# Tuning a nanobody against a bacterial acylphosphatase

The surface this nanobody covers is a stretch of helix and the neighbouring strands of an acylphosphatase from an unclassified Bdellovibrionales bacterium. It mixes aromatic and aliphatic side chains with charged ones and some exposed backbone.

Target sequence: MQCFKFVVSGRVQGVCFRASTVRFVTKTHLNIRGYVKNVSNGDVEVLAQGDSESLDVLHGWLKKGPPLAKVLSVKVVKIDSFCNYDDFKITY

Starting nanobody (VHH): EVQLQASGGGLVQAGGSLRLSCAASRSIRLFFQLGWYRQAPGKQRELVASIIDDDDINYPDSVKGRFAISRDNAENTVYLQMNSLKPEDTAVYYCNTRLLVSGDFWGQGTQVTVSS

Co-folded model of the target and the binder:
């Protein structure tokens, strides 16, 4: 299990990005824990702990996002410290 | 499984240009790294261009300013534009893609031969 932070930039707030991310994780049965939240600079931040396959799938989805989003970049930061989350949900 | 098919190689005179294409069987948006490598006879395979994390483009000094990597997400294709070709660019060229955590995929090579 590894933990990554994804910073999604573009027209990504106000387009159901957070809700769509949670739905994608659930519907695809990804083994992902963490959160998705809006950041004050207009980005969406996703913290995800999961297995290699689930993380690769989530990363690919975030690069496109929901239909109304225009994703310009997804920056990736590996988190070497402890990630301890029980579920995957929207955080404020 | 990802299949990669490289094409566009051939014989070209020094100073000429070639554009290599690498078609992927899956969306190239899935990959963390897209790259081109080359291998000349008797030498080790070396990186000649990469795109990392969507926009971190890297070239070794030997090709910088002459080669340009690009991609077309709609066509699932990675390109290598090679300009001002030199005889020392003669090699088999390979495309490669990598997922974020696991997965490393290679295409069949395409021969590039640059004559003096």
């Amino acid at each position: 299990m590894q933990c990554f932070k994804f910073v999604v930039s573009g027209r990504v707030q106000g387009v159901c990005f957070r809700a769509s991310t949670v739905r994608f994780v659930t519907k695809t049965h990804l083994n992902i824990r963490g959160y998705v939240k809006n950041v004050s600079n207009g980005d969406v931040e996703v913290l995800a702990q999961g297995d290699s396959e689930s993380l690769d799938v989530l990363h690919g989805w975030l690069k496109k996002g929901p239909p109304l989003a225009k994703v310009l970049s997804v920056k990736v930061v590996k988190i070497d410290s402890f990630c301890n989350y029980d579920d995957f949900k929207i955080t404020y | 499984e990802v299949q990669l098919q490289a094409s566009g190689g051939g014989l070209v005179q020094a100073g000429g240009s070639l554009r290599l294409s690498c078609a992927a069987s899956r969306s190239i948006r899935l990959f963390f790294q897209l790259g081109w490598y080359r291998q000349a006879p008797g030498k080790q395979r070396e990186l000649v261009a990469s795109i990392i994390d969507d926009d971190d483009i890297n070239y070794p000094d030997s090709v910088k300013g002459r080669f340009a990597i690009s991609r077309d997400n709609a066509e699932n294709t990675v390109y290598l534009q090679m300009n001002s070709l030199k005889p020392e660019d003669t090699a088999v060229y390979y495309c490669n893609t990598r997922l974020l955590v696991s997965g490393d995929f290679w295409g069949q090579g395409t021969q590039v031969t640059v004559s003096s």

Every structure and outcome here is computed, so better or worse describes a predicted interface that no experiment has checked. Residues are numbered sequentially along each chain, without an antibody numbering scheme. Each candidate changes the nanobody's binding loops (CDR1, CDR2 or CDR3) and is compared with the working design, the best sequence up to that point. Its substitutions carry forward only if it comes out ahead.

## F31I/D53E

Q: Binder Phe31 in CDR1 hydrogen-bonds through its backbone to target Lys63. Asp53 in CDR2 lies against target Lys75 and hydrogen-bonds to it and to the Val76 backbone. What happens with isoleucine and glutamate in their places?

A: The candidate is predicted to bind far worse, with no reliable placement on the target. Glutamate keeps the charge, but its extra length may spoil the bond to the strand. Either substitution could be responsible.

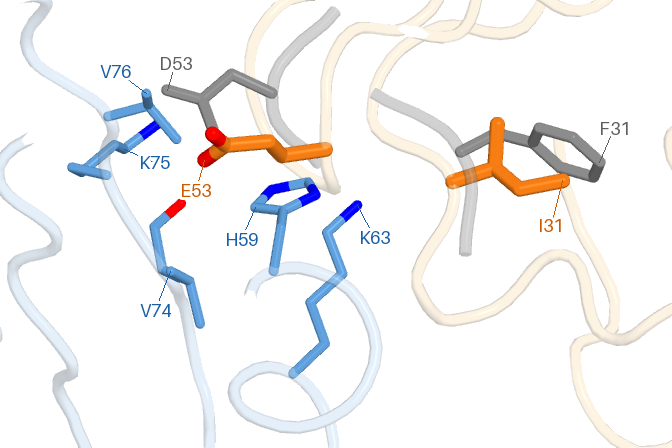
F31I/D53E laid onto the earlier pose near target Lys63, Lys75 and Val76, with old side chains gray, new ones orange and target residues blue. In every panel, a dashed line is a polar contact in that particular model; only those that persist from model to model count as bonds in the text.

## R29S

Q: Binder Arg29 in CDR1 only grazes target Gly60, Lys63 and Lys64. How does a small serine do here?

A: It comes out behind in the prediction, and its position on the target is uncertain. Such light contacts hardly explain the loss, though a long side chain may offer reach that serine lacks.

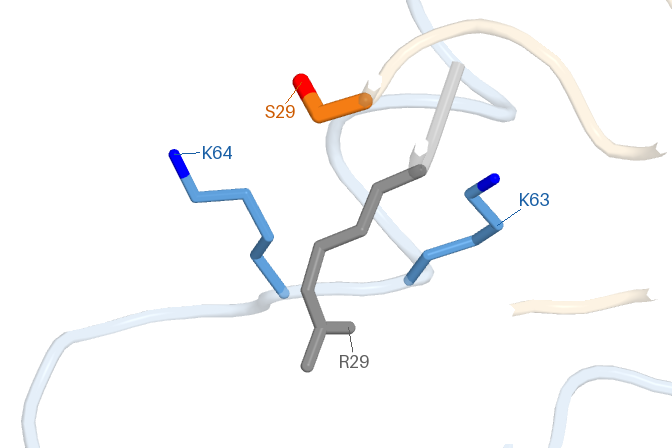
R29S beside target Lys63 and Lys64.

## V101Y

Q: In CDR3, binder Val101 nestles against target Phe4, Ser52 and Leu55 while its backbone bonds to Asp56. What does tyrosine do in that spot?

A: Predicted binding is much worse, and no dependable pose emerges. The large ring probably crowds a space suited to valine, which could also pull the loop's backbone away from target Asp56.

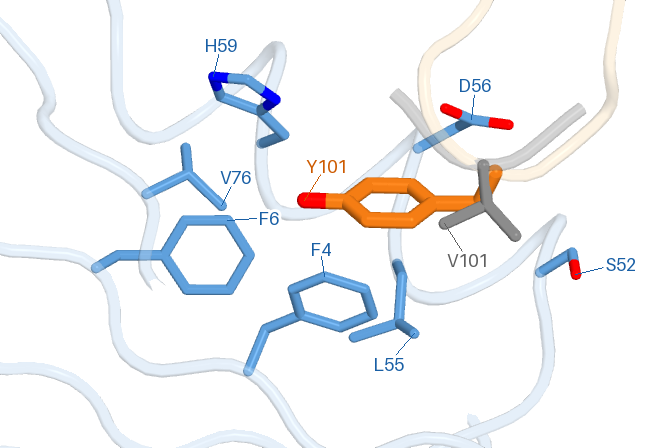
V101Y among target Phe4, Ser52, Leu55 and Asp56.

## F32N/D53Y

Q: Binder Phe32 in CDR1 rests on target His59 and Val76, and binder Asp53 bonds to the strand at target Lys75 and Val76. What if they become asparagine and tyrosine?

A: This pair is predicted to bind worse, and the complex is poorly defined. Asparagine gives up a nonpolar ring, while tyrosine replaces a compact hydrogen-bond acceptor with a bulky group. Both are plausible costs that this candidate cannot separate.

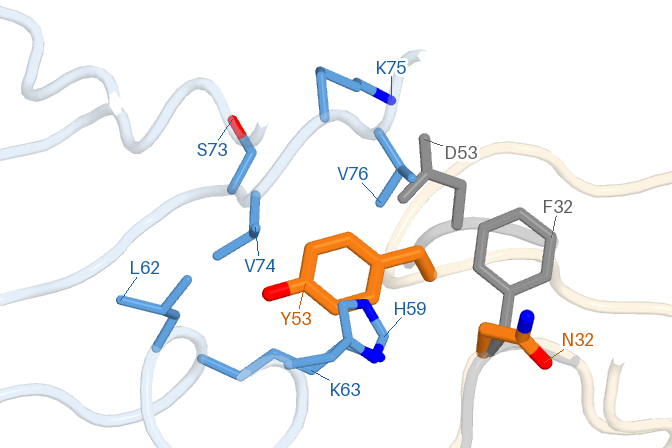
F32N/D53Y laid onto the earlier pose, with target His59, Lys63, Lys75 and Val76.

## D55G

Q: Binder Asp55 in CDR2 forms a salt bridge with target Lys75. What follows when it becomes glycine?

A: The candidate falls behind in the prediction and has no settled pose. Glycine cannot pair with the lysine and also makes the backbone more flexible, so the loss may reflect both the missing charge and a looser loop.

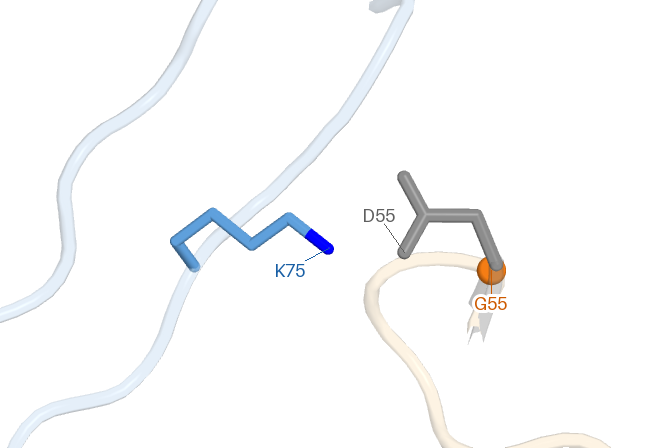
D55G laid onto the earlier pose next to target Lys75.

## L100F

Q: Binder Leu100 in CDR3 sits among target Phe4, Phe6, His59 and Val76, with its backbone bonded to Asp56. How does phenylalanine fare among these neighbours?

A: It is predicted to bind far worse, and the nanobody can no longer be placed with confidence. Both side chains are hydrophobic, so the likely problem is shape: a broad, rigid ring may not fit where leucine does.

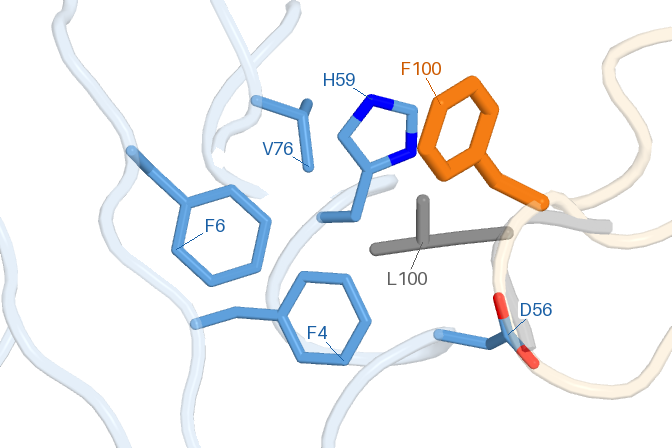
L100F with target Phe4, Phe6, Asp56, His59 and Val76.

## L100P

Q: Binder Leu100 meets that same cluster with its side chain and target Asp56 with its backbone. What about proline?

A: The prediction puts proline behind, without a trustworthy pose. It reaches less far than leucine, restricts the backbone and has no amide hydrogen to donate. Any of these could disturb the fit.

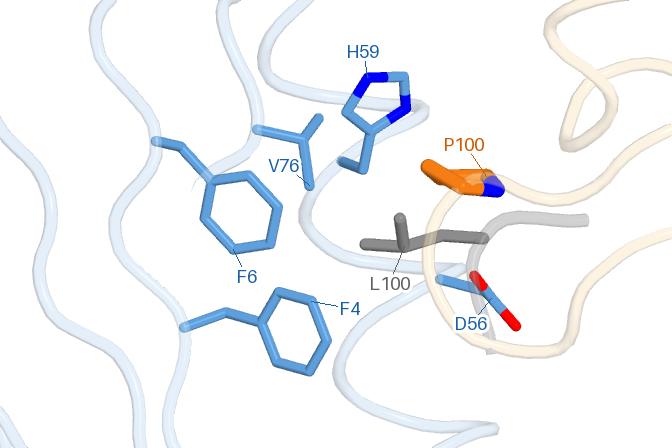
L100P near target Phe4, Phe6, Asp56, His59 and Val76.

## F31L/L100Y

Q: Leucine replaces binder Phe31, whose backbone bonds to target Lys63, and tyrosine replaces binder Leu100 beside target Phe4 and Phe6. How does the pair compare?

A: It comes out far behind in the prediction, with its placement unresolved. Tyrosine may clash as phenylalanine seems to, while adding a hydroxyl to a largely nonpolar site. F31L could contribute too.

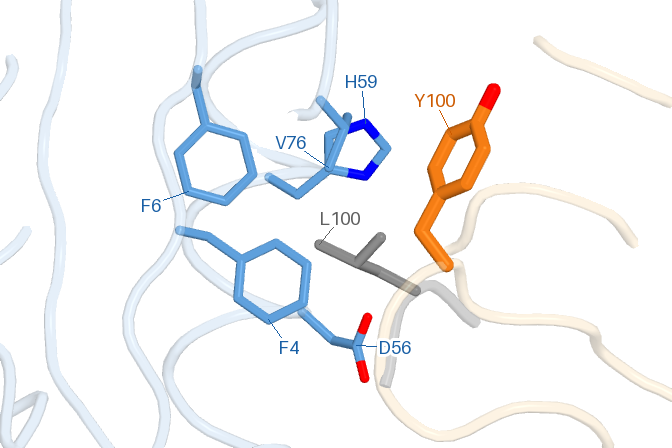
L100Y amid target Phe4, Phe6, Asp56, His59 and Val76.

## R29W/D104E

Q: Binder Arg29 brushes target Gly60, Lys63 and Lys64, while Asp104 in CDR3 has no lasting contact with the target. What do tryptophan and glutamate change?

A: The candidate is predicted to bind better and becomes the working design. Binder Trp29 lies against target Gly60 and Trp61, and binder Glu104 still finds no regular partner. Glycine leaves an open patch on a helix that a flat ring can cover, so Trp29 is the likelier contributor, although neither substitution is tested alone.

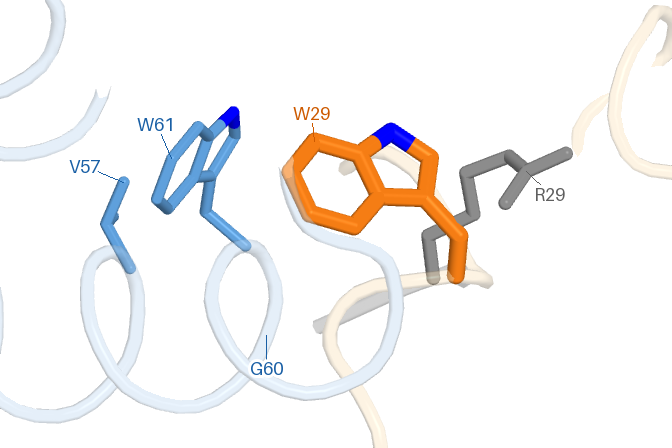
R29W near target Val57, Gly60 and Trp61, with the old binder laid onto the new pose.

## L100F on the R29W/D104E background

Q: Binder Leu100 now contacts target Phe6, His59 and Val76 and keeps its backbone bond to Asp56. How does phenylalanine do in this setting?

A: Predicted binding is worse, and the pose is again uncertain. The substitutions elsewhere apparently do not make room for a ring.

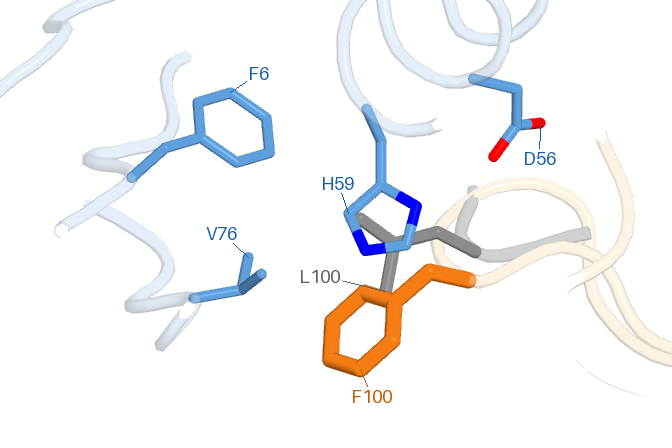
L100F beside target Phe6, Asp56, His59 and Val76.

## R26H

Q: In the working design, binder Arg26 in CDR1 makes a salt bridge with target Glu53. What is the effect of histidine?

A: This candidate comes out behind in the prediction. Binder His26 holds no consistent contact, although binder Val101 gains one with target Asp56. Histidine is shorter than arginine and mostly neutral, so the lost salt bridge is the probable cost.

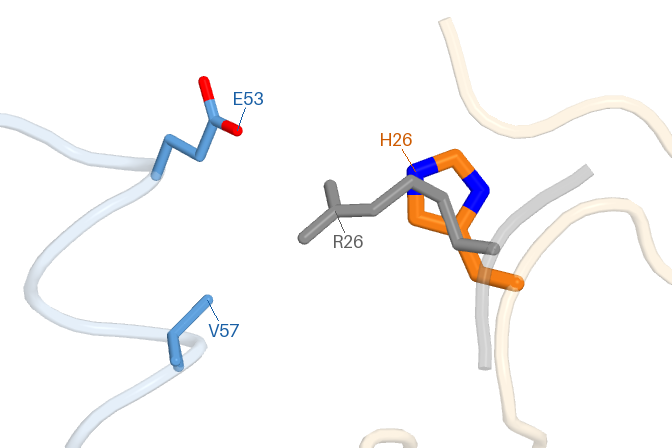
R26H with target Glu53 and Val57.

## F32G/L100G

Q: Binder Phe32 now only skims target His59 and Lys63, while binder Leu100 sits against target Phe6, His59 and Val76. What if both become glycine?

A: The result is much worse predicted binding, with no clear docking position. Removing both side chains strips away nonpolar surface and probably loosens the loops. The leucine has closer contacts to lose, but its share of the effect is unknown.

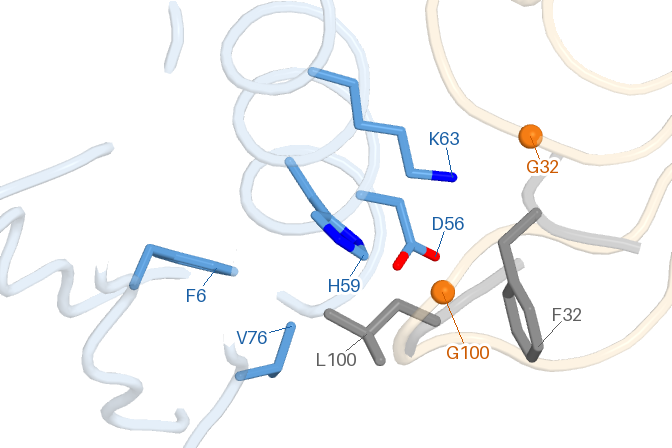
F32G/L100G near target Phe6, Asp56, His59, Lys63 and Val76.

## G103K

Q: Binder Gly103 in CDR3 makes no persistent contact with the target. What does lysine do there?

A: It comes out ahead in the prediction, so G103K joins the working design. Binder Lys103 only grazes target Asp56, but the pose shifts. Binder Trp29 leaves target Gly60 to rest against and hydrogen-bond with target Lys63, and binder Leu30 takes over the Gly60 contact. Lysine's own contact explains little. Replacing a flexible glycine may instead reshape the loop and reseat the nanobody.

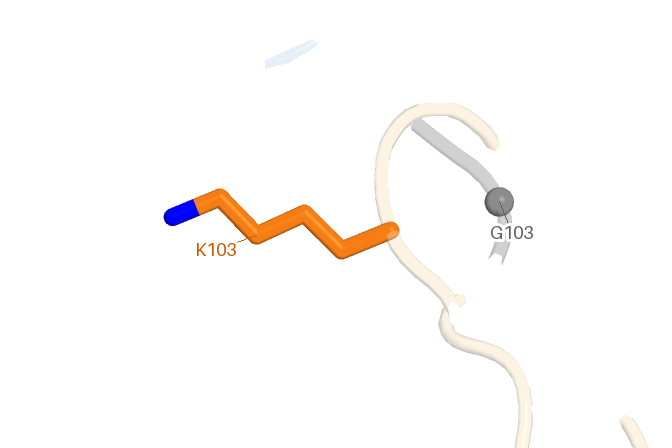
G103K, with no target residue near enough to be drawn.

## D54L/V101G

Q: Binder Asp54 in CDR2 forms a salt bridge with target Lys63, and binder Val101 fits against target Phe4, Ser52 and Leu55. How do leucine and glycine compare?

A: Together they are predicted to bind far worse, and no convincing complex forms in the model. One substitution removes a charge partner and the other a nonpolar contact, so either or both could account for the drop.

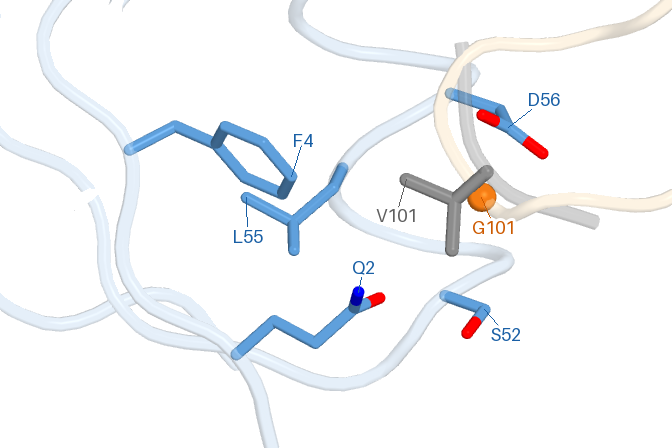
V101G among target Phe4, Ser52, Leu55 and Asp56.

## S102K

Q: Binder Ser102 in CDR3 hydrogen-bonds to target Asp56 through both its backbone and its side chain. What happens when it becomes lysine?

A: The candidate is predicted to bind better, and S102K is kept. Binder Lys102 loses the side-chain bond, retains the backbone one and lies against target Ser52. Binder Lys103 gains a backbone bond to target Asp56, and binder Phe32 settles on target His59, while binder Leu30 leaves target Gly60. The new contacts seem to outweigh the lost hydroxyl, and positive charge near the aspartate may help even without a salt bridge.

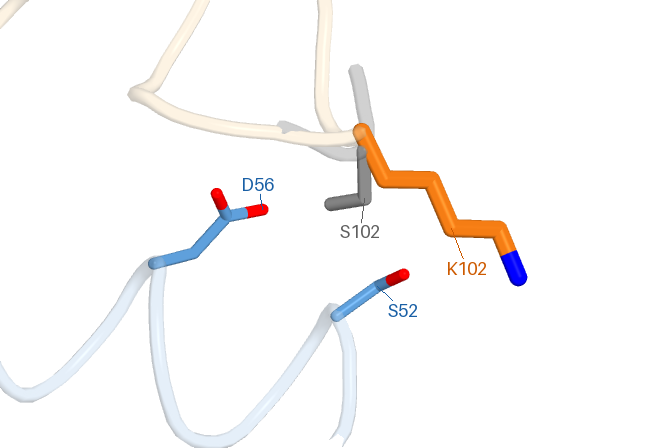
S102K next to target Ser52 and Asp56.

## L100I

Q: Binder Leu100 touches target Phe4, Phe6, His59 and Val76 in the working design, still bonding to Asp56. What about its isomer, isoleucine?

A: Isoleucine lands far behind in the prediction and yields no reliable pose. It matches leucine in size but branches closer to the backbone, which suggests that the site or the loop depends on leucine's particular shape.

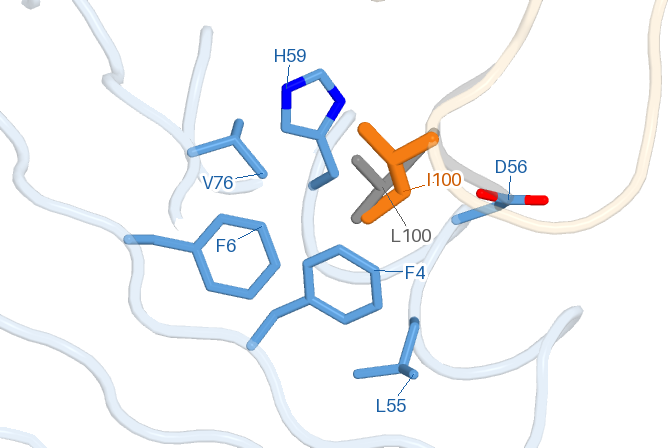
L100I with target Phe4, Phe6, Leu55, Asp56, His59 and Val76.

## W29Q/D53W

Q: Binder Trp29 lies against target Lys63 and Leu72 and hydrogen-bonds to that lysine. Binder Asp53 touches and bonds to target Lys75 and Val76. What if they become glutamine and tryptophan?

A: Predicted binding is far worse, and the placement is unclear. Glutamine lacks the broad ring, and tryptophan cannot accept a hydrogen bond from the strand as aspartate can. Both changes may matter.

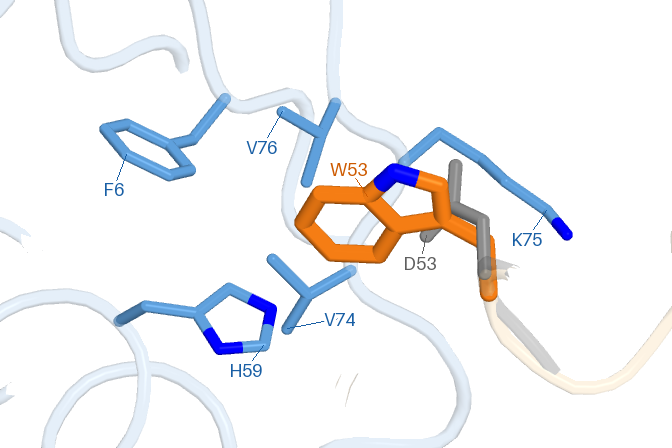
D53W laid onto the earlier pose near target Val74, Lys75 and Val76.

## L100F on the R29W/S102K/G103K/D104E background

Q: With lysines now nearby in CDR3, binder Leu100 still sits among target Phe4, Phe6, His59 and Val76. How does phenylalanine fare here?

A: It comes out far behind in the prediction, with no dependable pose. The same substitution loses on three backgrounds, which points to a local limit on shape.

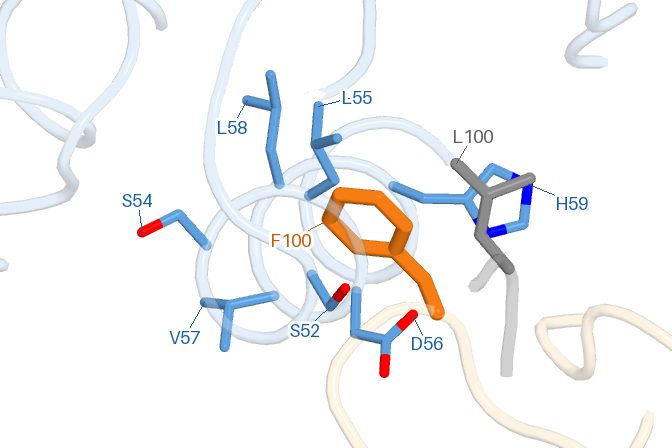
L100F laid onto the earlier pose, with target Ser52, Leu55, Asp56 and His59.

## The final design: R29W/S102K/G103K/D104E

The best design overall carries these four substitutions. It is predicted to bind far better than the starting nanobody, and its interface is modelled with confidence.

Final sequence: EVQLQASGGGLVQAGGSLRLSCAASRSIWLFFQLGWYRQAPGKQRELVASIIDDDDINYPDSVKGRFAISRDNAENTVYLQMNSLKPEDTAVYYCNTRLLVKKEFWGQGTQVTVSS

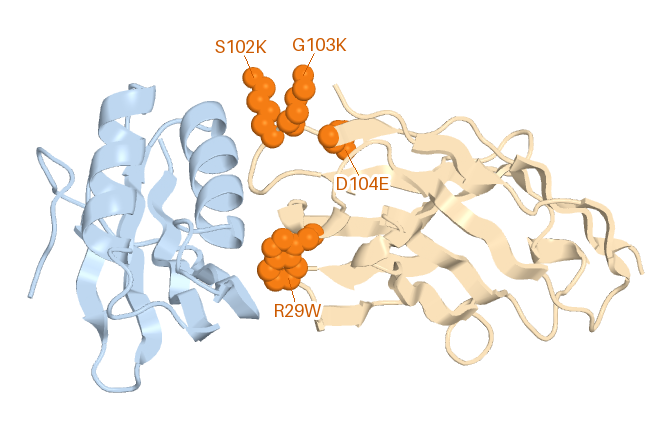
The whole final complex, with the target pale blue, the binder pale orange and the R29W/S102K/G103K/D104E side chains as orange spheres.

## What this target wants from a binder

The predictions favor a closely fitted nonpolar core in CDR3. Binder Leu100 meets target Phe4, Phe6, His59 and Val76, and binder Val101 meets target Phe4, Ser52 and Leu55. The binder's backbone from position 100 to 103 hydrogen-bonds to target Asp56, with binder Leu99 alongside. Lysine is favored at binder positions 102 and 103, perhaps because it helps seat this loop.

In CDR2, the predictions favor short acidic side chains. Binder Asp53 bonds to the target strand at Lys75 and Val76, while binder Asp54 and Asp55 pair with target Lys63 and Lys75, respectively. Of these aspartates, only Asp55 is tested alone.

In CDR1, large nonpolar side chains complete the modelled interface: binder Trp29 on target Lys63 and Leu72, binder Leu30 on target Lys64, and binder Phe32 on target His59 and Val76. Arginine is also preferred to histidine at binder position 26, although its salt bridge is not among the final contacts.

The predictions argue against aromatic rings at binder positions 100 and 101, proline or isoleucine at 100, serine at 29, and removing the acidic groups of CDR2. At the core, they favor matching the shape of the site as well as its hydrophobic character.